Reading an antibody interface one mutation at a time: a KOW domain target

The target here is a KOW domain-containing protein from Bilateria, and the binder is an antibody Fv, made of one VH and one VL domain. Residues are counted sequentially along each chain. The structures are computed models, and whether each mutant binds better or worse is likewise a computer prediction that no experiment has confirmed.

Target sequence: LTMKFNKMVTSSRRKMMSSPLSKELRQKYNVRSMPIRKDDEVQVVRGHYKGQQVGKIVQVYRKKFVVYIERIQREKANGASVHVGIHPSKVVIVKLKIDKDRKRILDRKARSRQITDKGKHTEESVAMES
Starting design, VH and VL: VH: EVQLQESGPGLVKPSETLSLTCTVSGDSLRKYDRNWIRQPPGRALEWMGYIYVLGSTRYSLSLRSRITISRDTSKNQYSLRLSSVTAADTAMYYCALLNNKNGPLDYWGQGTTVTVSS VL: DIVLTQSPSSLSASVGDRVTITCRASESLSLNDRNYLHWFQQKPGKAPKLLIYLASKLQSGVPSRFSGSGSGTDFTLTISSLQPEDFATYYCQQGRSTIPTFGQGTKLEIK

A model of the two together, with the target as the first chain:
């Protein structure tokens, strides 16, 4: 029971670890957000670490629902350094690690947004083409 | 103000390890990544790597297998080791500080020449 | 890595001339309406000296004859009236990515 419950909750939560895209990426792909991945480059836009340089995602820690970003670390009492967990809502993706799966997701999200986008001069029949 | 000074041997034999130290002084140094940059004679500047104030490192891909950058916070120093050197590693070596808010390389040492020769 | 390509690789000019040097990046250096491109001057045997940061901002103590412009992928350093002390090599450096990279340099010879 415990293993089955943990698997179900874990899978559901990991599907929802998304971060917004930068203005430049939103214009390029017509997508507002993407599931965040290792090797994406991000900027922290909220919280204590706001205004840090662009940093690469070094780990997505789904169990705690946080990401670790290079150079975003703190010093423990014993002198060792550890990464600080940053919630995906506090970062903006400024460069995507691209592969076939991501292109498919980007294409799917862009089509879905185009169909619902009010104020664009496009045909409303795009959904029928898929 | 912020000052950097490179030190170490100016002559290294082929296949041995080049070892340099940068001594850093000044205020507000925690906002800087500590870099090594080199410049072969008559050639362009080449970024080698940096060490973050809390100890993590990044290295250029071409040097990654041979380079180590480390720090000694008790002495306000950081160091470069480059193993298995050849004549191609003959260069002027600089230590430099990179502002960690996407800034320029703000402060440079005066540089030290290292020659790799038998 | 972001590749920076400078043009020309070298040039000769006379005192009083207007000189322009370009830097082209392999991808945009723009983020949040800032352009993370910096210019340095290096004289023989000396460390590089910062001239211009964030594409267009003049570093303290740098003569006003130096200026920078550009956005996105294309950037220019301009010296409005060349002086004898401007003989040097000029480098662009990007701060947009998580590691810095440099252009290959532009050697400026006087006369």
């Amino acid at each position: 029971l415990t293993m089955k419950f943990n698997k179900m909750v874990t899978s559901s939560r990991r599907k929802m670890m998304s971060s917004p895209l930068s203005k430049e990426l939103r214009q390029k792909y017509n997508v507002r957000s993407m599931p965040i991945r290792k090797d994406d480059e991000v900027q922290v836009v909220r919280g204590h670490y706001k205004g840090q340089q662009v940093g690469k995602i070094v780990q997505v820690y789904r169990k705690k629902f946080v990401v670790y970003i290079e150079r975003i670390q703190r010093e423990k009492a014993n002198g060792a350094s550890v990464h600080v967990g940053i919630h995906p809502s506090k970062v903006v993706i400024v460069k995507l690690k691209i592969d076939k799966d991501r292109k498919r997701i980007l294409d799917r999200k862009a089509r879905s947004r185009q169909i619902t986008d009010k104020g664009k001069h496009t045909e409303e029949s795009v959904a029928m083409e898929s | 103000e912020v000052q950097l000074q490179e030190s170490g041997p100016g002559l290294v034999k082929p296949s041995e390890t080049l070892s340099l130290t940068c001594t850093v002084s000044g205020d507000s140094l925690r906002k800087y990544d500590r870099n090594w940059i080199r410049q072969p004679p008559g050639r362009a500047l080449e970024w080698m790597g940096y060490i973050y104030v809390l100890g993590s490192t990044r290295y250029s891909l071409s040097l990654r297998s041979r380079i180590t950058i480390s720090r000694d916070t008790s002495k306000n120093q950081y160091s470069l080791r480059l193993s298995s050197v050849t004549a191609a590693d003959t260069a002027m070596y600089y230590c430099a500080l990179l502002n960690n808010k996407n800034g320029p390389l703000d402060y440079w040492g005066q540089g030290t020449t290292v020659t790799v020769s038998s | 890595d972001i590749v920076l390509t400078q043009s020309p690789s070298s040039l000769s000019a006379s005192v009083g001339d207007r000189v322009t040097i370009t830097c082209r990046a392999s991808e945009s250096l723009s983020l949040n309406d800032r352009n993370y491109l910096h210019w340095f001057q290096q004289k023989p045997g000396k460390a590089p000296k910062l001239l211009i940061y964030l594409a267009s901002k003049l570093q303290s103590g740098v003569p006003s004859r130096f200026s920078g412009s550009g956005s996105g992928t294309d950037f220019t350093l301009t010296i409005s009236s060349l002086q004898p002390e401007d003989f040097a090599t000029y480098y662009c450096q990007q701060g947009r990515s998580t590691i810095p990279t440099f252009g290959q340099g532009t050697k400026l010879e006087i006369k």

The starting design is modelled with both chains on the target. On the VH side, the second CDR loop does most of the work around a target loop containing Glu70, Arg71 and Gln73. Tyr50 hydrogen-bonds to Glu70 and Arg71, Tyr52 packs on Arg71 and Gln73, and Leu54 reaches Ser81. Asp33, from the first loop, forms a salt bridge with Arg71. VH Arg58 has a mixed position: it pairs with the target's Glu70 but also sits near Lys56, which carries the same charge.

The VL side holds a different patch. Asn32 hydrogen-bonds to Glu24 and Gln43, Glu27 pairs with Lys95, Arg96 reaches the backbone of Val94, and Thr98 packs against Glu41, Val54 and Gly55. The surface is rich in charge of both signs, so it matters which charge goes where.

If we make the mutation VH lysine 101 to threonine, do we lose affinity?
Result: No, we are predicted to gain it, and this mutant becomes the incumbent. Residue 101 is in the third VH loop. The lysine has only a marginal contact with the target's Gln53, while the threonine packs on neighbouring Gln52. A plausible reason is that a small, neutral side chain suits this uncharged glutamine pair better than a long, charged one.

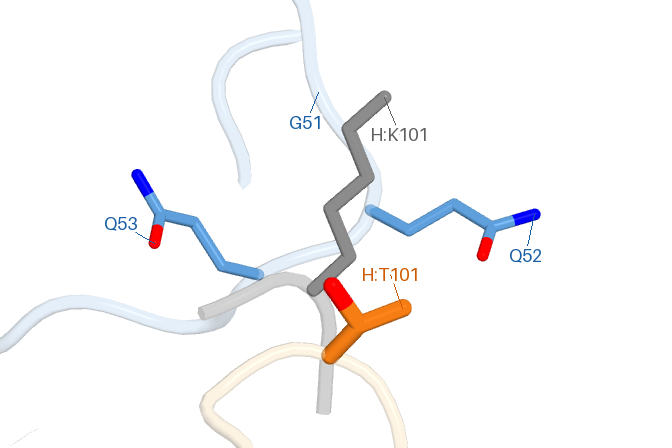
VH lysine 101 to threonine beside target residues Gly51, Gln52 and Gln53, with the old side chain in gray, the new one in orange and the target's residues in blue. The close-ups each come from a single predicted structure, whose polar contacts are dashed; the text follows the consensus of the predictions, so the two can differ.

Is it correct to say that the VL asparagine 32 to glutamine mutant outperforms the incumbent in binding the target?
Result: Incorrect; it is predicted to underperform by a wide margin, and the incumbent stays. Asn32, in the first VL loop, makes two hydrogen bonds, one from its backbone to the target's Glu24 and one to Gln43. Glutamine keeps the same chemical group on a longer side chain, yet only grazes both residues. The extra length probably spoils the fit. VH Tyr50 also loses its hydrogen bond to Glu70.

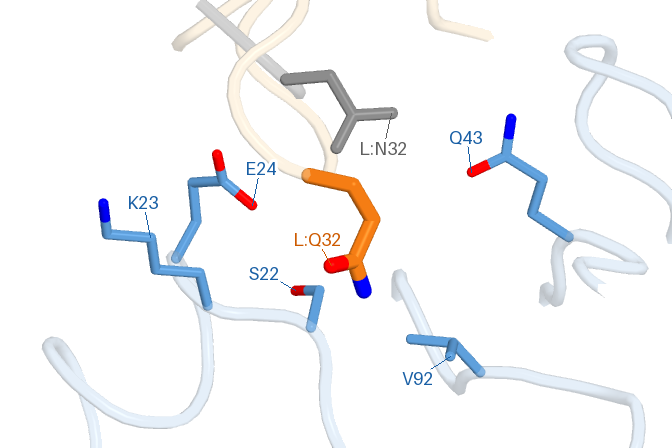
VL asparagine 32 to glutamine, with target residues Ser22, Lys23, Glu24, Gln43 and Val92.

Is this binder improved by VH valine 53 to asparagine?
Result: It appears not; predicted binding worsens greatly, and the mutation is dropped. Val53 sits in the second VH loop without a steady target contact. Asparagine does find one, packing on Gln73, but the whole pose shifts. VH Tyr52 loses its hydrogen bond to the backbone of Arg71, and VL Asn32 loses its backbone bond to Glu24. Those losses may outweigh the local gain, though the contacts don't show why the pose moves.

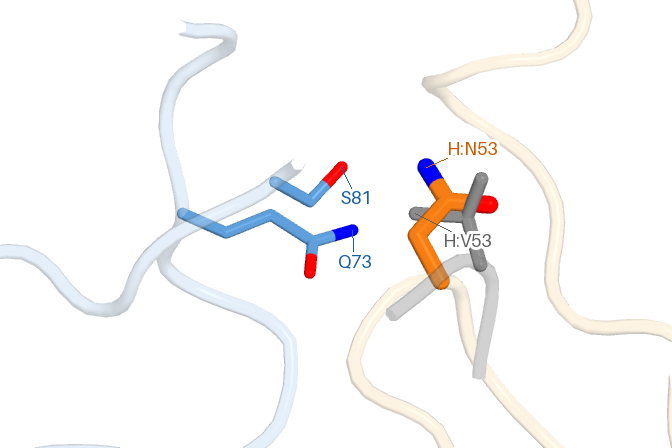
VH valine 53 to asparagine near target residues Gln73 and Ser81, with the old binder laid onto the new pose.

Verdict on VH asparagine 100 to lysine?
Result: Detrimental, with a large predicted loss, so the incumbent is unchanged. Asn100, in the third VH loop, hydrogen-bonds to the target's Gln53. Lysine still touches Gln53, now through a backbone hydrogen bond, but it also packs on Arg71. Setting one positive charge against another is a likely part of the problem. Further away, VL Glu27 loses its salt bridge with Lys95.

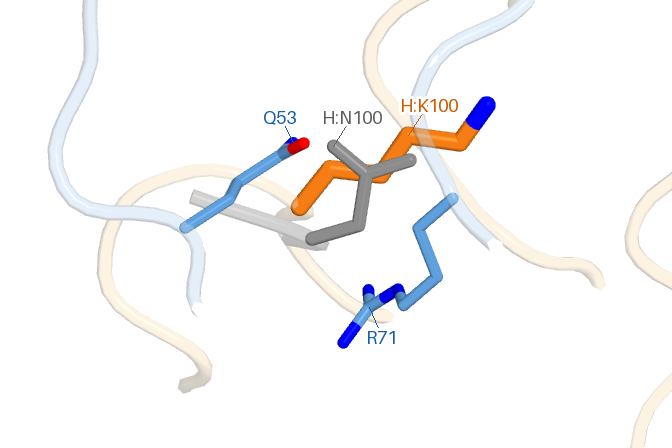
VH asparagine 100 to lysine near target residues Gln53 and Arg71, with the old binder laid onto the new pose.

Answer with up, down or flat: how does VL tyrosine 36 to tryptophan affect binding?
Result: Down, by a plain margin in the prediction, and the mutation is not kept. Tyr36, in the first VL loop, has no steady target contact. The larger tryptophan packs on Gln53, and the pose shifts. VH Arg30 gains a salt bridge with Glu75, but VL Asn32 loses its backbone bond to Glu24 and VL Asp33 its salt bridge with Lys23. The added bulk may be what disturbs the VL side.

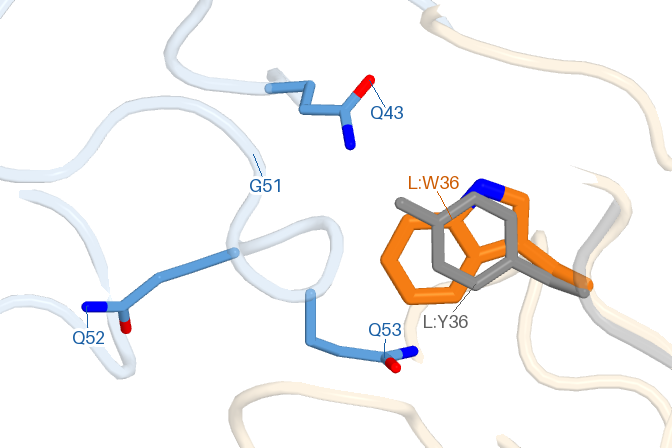
VL tyrosine 36 to tryptophan near target residues Gln43, Gly51, Gln52 and Gln53, with the old binder laid onto the new pose.

Which better describes the VH asparagine 100 to glutamine mutant: a stronger binder than the incumbent, or a weaker one?
Result: Neither; it is predicted to bind about equally well, and the incumbent stays. The hydrogen bond from Asn100 to the target's Gln53 gives way to packing of Gln100 on Arg71. Glutamine is polar and neutral like asparagine, which probably explains why the exchange costs so little where lysine cost a lot.

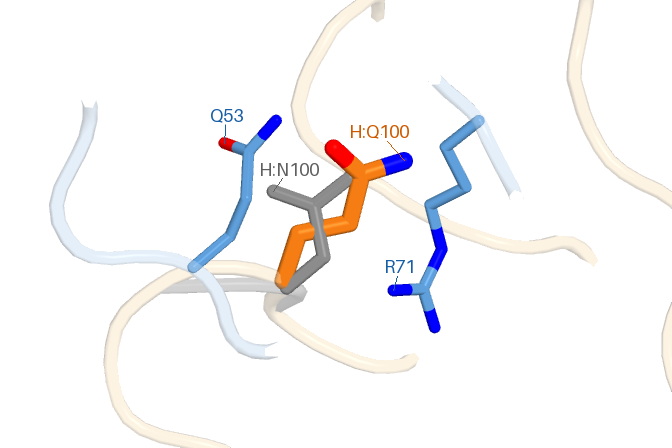
VH asparagine 100 to glutamine, with target residues Gln53 and Arg71.

If we make the mutation VH serine 56 to leucine, do we lose affinity?
Result: Yes, predicted affinity falls plainly, and the mutation is discarded. In the incumbent, Ser56 of the second VH loop makes only slight contact with Gln73. Leucine touches more of the target, packing on Glu70 and Arg71, but a greasy side chain is probably a poor partner for two charged ones. Meanwhile VH Tyr52 stops packing on Gln73, and VL Thr98 loses its hydrogen bonds to Glu41.

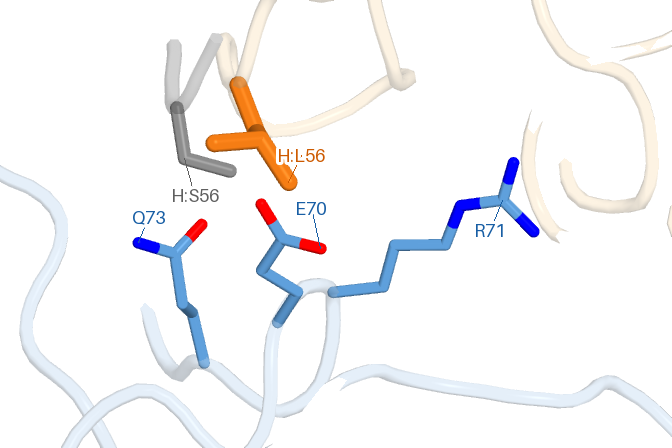
VH serine 56 to leucine, with target residues Glu70, Arg71 and Gln73.

Is it correct to say that the VL threonine 98 to aspartate mutant outperforms the incumbent?
Result: Incorrect; it is expected to do far worse, so nothing is carried forward. Thr98, in the third VL loop, hydrogen-bonds to the target's Glu41 through both backbone and side chain, and packs on Glu41, Val54, Gly55 and Lys56. With aspartate, the modelling gives no placement that can be trusted. Bringing a negative charge up to Glu41 is the likely fault.

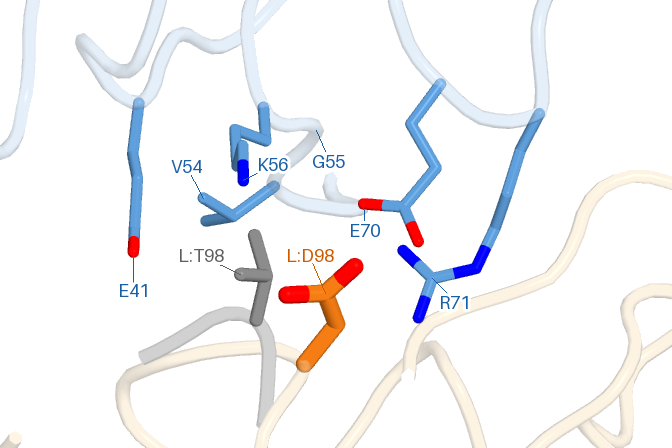
VL threonine 98 to aspartate, laid onto the earlier design's pose, with target residues Glu41, Val54, Gly55, Lys56, Glu70 and Arg71.

Is this binder improved by VL asparagine 32 to leucine?
Result: It appears not; predicted binding is far worse, and the incumbent holds. Asn32 again starts with its backbone bond to Glu24 and its side-chain bond to Gln43. Leucine's side chain cannot hydrogen-bond at all, so the link to Gln43 has no replacement, which probably matters here. No reliable pose emerges for this mutant.

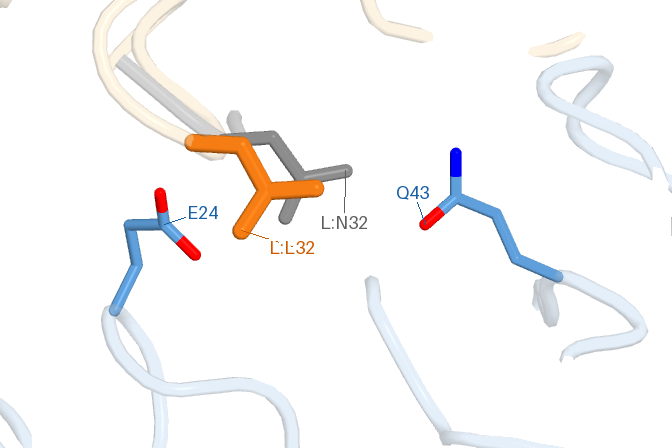
VL asparagine 32 to leucine, laid onto the earlier design's pose, with target residues Glu24 and Gln43.

Verdict on VH tyrosine 52 to proline?
Result: Detrimental, and severely so by prediction; the mutation goes no further. Tyr52, in the second VH loop, packs on Arg71 and Gln73 and hydrogen-bonds to the backbone of Arg71. Proline has neither the aromatic ring nor a side chain able to hydrogen-bond, so both contributions are presumably lost. The mutant's position on the target can't be modelled with confidence.

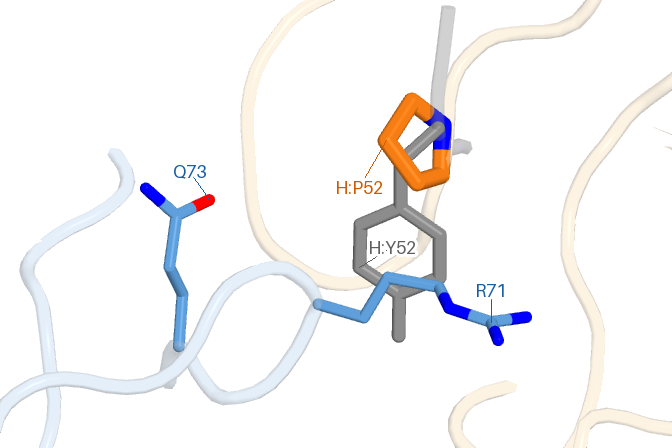
VH tyrosine 52 to proline, with target residues Arg71 and Gln73.

Up, down or flat: what does VL asparagine 32 to threonine do to binding?
Result: Down, with a large predicted drop, and the incumbent remains. This mutant is informative because threonine keeps the backbone hydrogen bond to Glu24 and loses only the side-chain bond to Gln43. The shorter side chain probably falls short, and the Glu24 contact alone doesn't rescue binding. VL Asp33 also loses its salt bridge with Lys23.

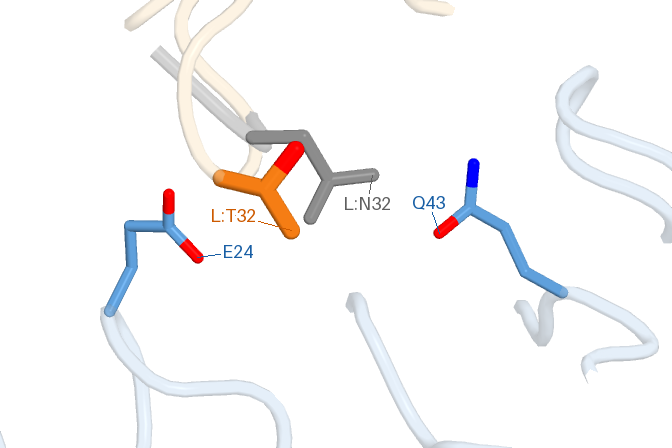
VL asparagine 32 to threonine, with target residues Glu24 and Gln43.

Is the VL arginine 96 to aspartate mutant better described as a stronger binder than the incumbent, or a weaker one?
Result: A weaker one, by a large predicted margin, so it is set aside. Arg96, in the third VL loop, packs on the target's Val94 and hydrogen-bonds to its backbone. Aspartate is much shorter and carries the opposite charge, so it probably can't stand in for that contact. The model offers no dependable pose.

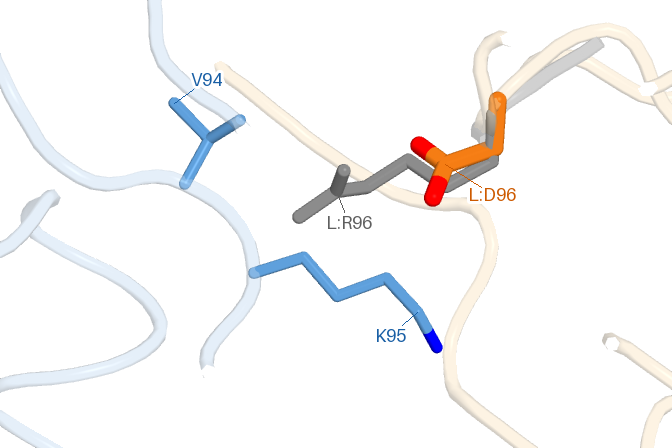
VL arginine 96 to aspartate, laid onto the earlier design's pose, with target residues Val94 and Lys95.

If we make the mutation VL arginine 96 to lysine, do we lose affinity?
Result: Yes, a great deal of it by prediction, and the incumbent stands. Lysine keeps the positive charge, yet it loses the Val94 contacts and only brushes Val54. Charge alone therefore seems insufficient; arginine's larger hydrogen-bonding group is the likely difference. The pose shifts too. VH Arg30 picks up new contacts around Gln73, Gly79 and Ala80, while VH Tyr52 and Leu54 stop packing on Gln73.

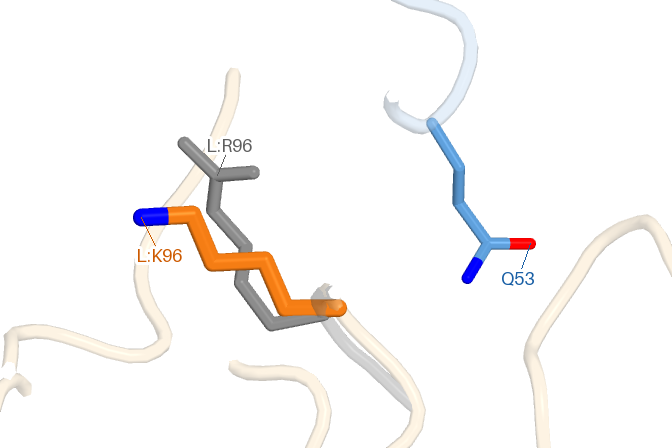
VL arginine 96 to lysine near target residue Gln53, with the old binder laid onto the new pose.

Would it be correct to say that VL asparagine 32 to histidine outperforms the incumbent?
Result: Incorrect; it is predicted to underperform badly, and the mutation is not adopted. Histidine does the reverse of threonine: it keeps a hydrogen bond to Gln43 and loses the backbone bond to Glu24. The bulkier ring may be the cause, as the pose shifts and VH Tyr52 and Leu54 lose their packing on Gln73.

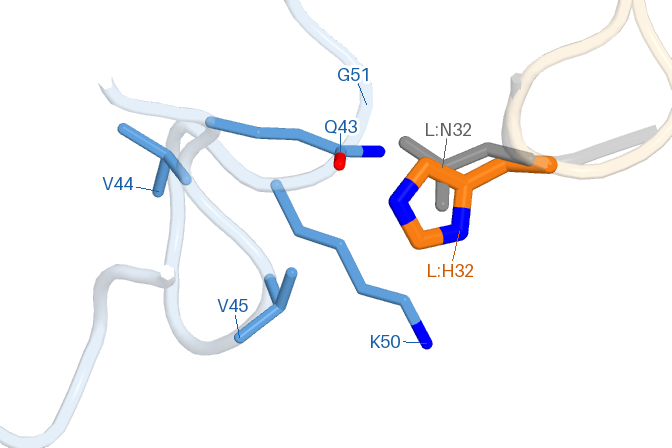
VL asparagine 32 to histidine near target residues Gln43, Val44, Val45, Lys50 and Gly51, with the old binder laid onto the new pose.

Is this binder improved by VH asparagine 100 to aspartate?
Result: It appears not; a large loss is predicted, and the incumbent is kept. Asn100 hydrogen-bonds to Gln53, with Arg71 close by. A negative charge near that arginine might have been expected to help, but no convincing pose is found. The contacts don't explain this one.

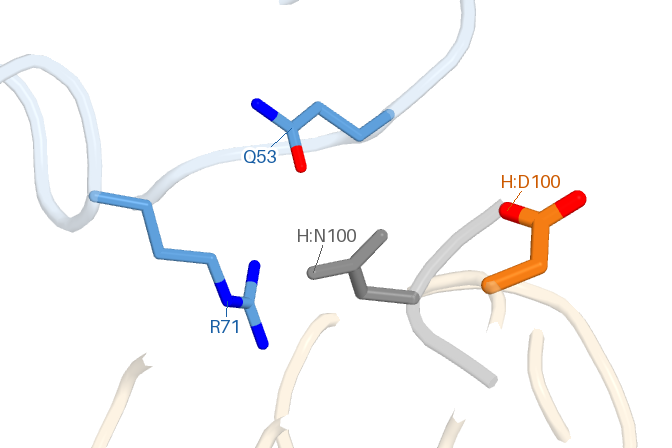
VH asparagine 100 to aspartate, laid onto the earlier design's pose, with target residues Gln53 and Arg71.

Verdict on VH tyrosine 52 to aspartate?
Result: Detrimental, again with a large predicted loss, and the incumbent is unchanged. The tyrosine's packing on Arg71 and Gln73 and its bond to the Arg71 backbone disappear. In their place, a negative charge sits close to the target's Glu70, a likely source of repulsion. A new salt bridge between VH Arg30 and Glu75 doesn't make up for it.

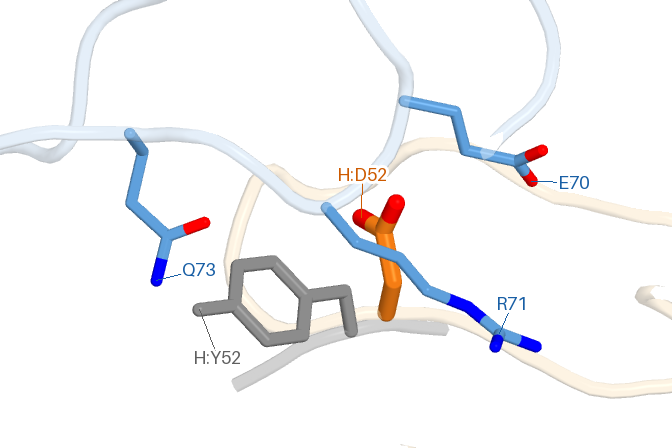
VH tyrosine 52 to aspartate, with target residues Glu70, Arg71 and Gln73.

Up, down or flat: how does VH arginine 58 to aspartate affect binding?
Result: Up, by a plain predicted margin, and this mutant becomes the incumbent. Arg58, at the end of the second VH loop, pairs with Glu70 but crowds the like-charged Lys56. Aspartate gives up the Glu70 salt bridge and forms one with Lys56 instead. Swapping a repulsion for an attraction is the probable benefit. Nearby, Tyr52 now packs on Glu70 and hydrogen-bonds to Gln73, and Leu54 packs on Val82, although both stop packing on Gln73.

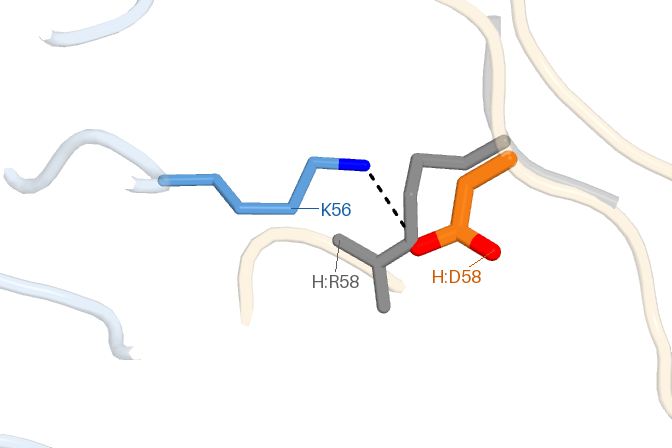
VH arginine 58 to aspartate near target residue Lys56, with the old binder laid onto the new pose.

The overall best design is therefore the starting Fv with two VH mutations, lysine 101 to threonine and arginine 58 to aspartate. It is predicted to bind far better than the start, and its modelled interface is a confident one.

Best design, VH and VL: VH: EVQLQESGPGLVKPSETLSLTCTVSGDSLRKYDRNWIRQPPGRALEWMGYIYVLGSTDYSLSLRSRITISRDTSKNQYSLRLSSVTAADTAMYYCALLNNTNGPLDYWGQGTTVTVSS VL: DIVLTQSPSSLSASVGDRVTITCRASESLSLNDRNYLHWFQQKPGKAPKLLIYLASKLQSGVPSRFSGSGSGTDFTLTISSLQPEDFATYYCQQGRSTIPTFGQGTKLEIK

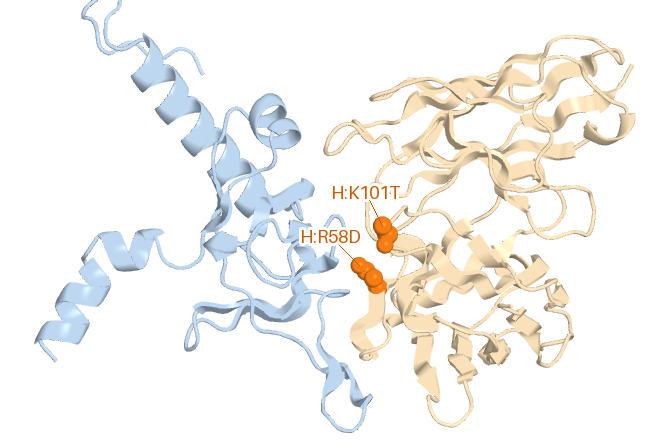
The whole final complex, with the target in pale blue, the binder in pale orange and the side chains that differ from the start as orange spheres.

What does this target want from a binder? The predictions favor matching its charges one by one. Beside Lys56, an acidic residue at VH 58 is favored over a basic one. Near Glu41 and Glu70, added negative charge goes with large losses, at VL 98 and VH 52. VH Asp33 facing Arg71 and VL Glu27 facing Lys95 fit the same pattern, though neither was varied.

A few positions seem to carry the interface. VL 32 wants asparagine: glutamine, leucine, threonine and histidine are all predicted to be far worse, and none keeps both of its hydrogen bonds. VL 96 wants arginine, since neither lysine nor aspartate holds on to Val94. VH 52 wants tyrosine, for its ring and its hydrogen bond, although only proline and aspartate were tried. VL 98 does well with threonine, with aspartate the only alternative tested.

Around Gln52 and Gln53, the predictions favor neutral polar side chains. Threonine improves on lysine at VH 101, and at VH 100 asparagine and glutamine are equivalent while both lysine and aspartate fail. Finally, a new contact is not a gain in itself. Asparagine at VH 53, leucine at VH 56 and tryptophan at VL 36 all touch more of the target locally, and all are predicted to bind worse, as contacts elsewhere are lost.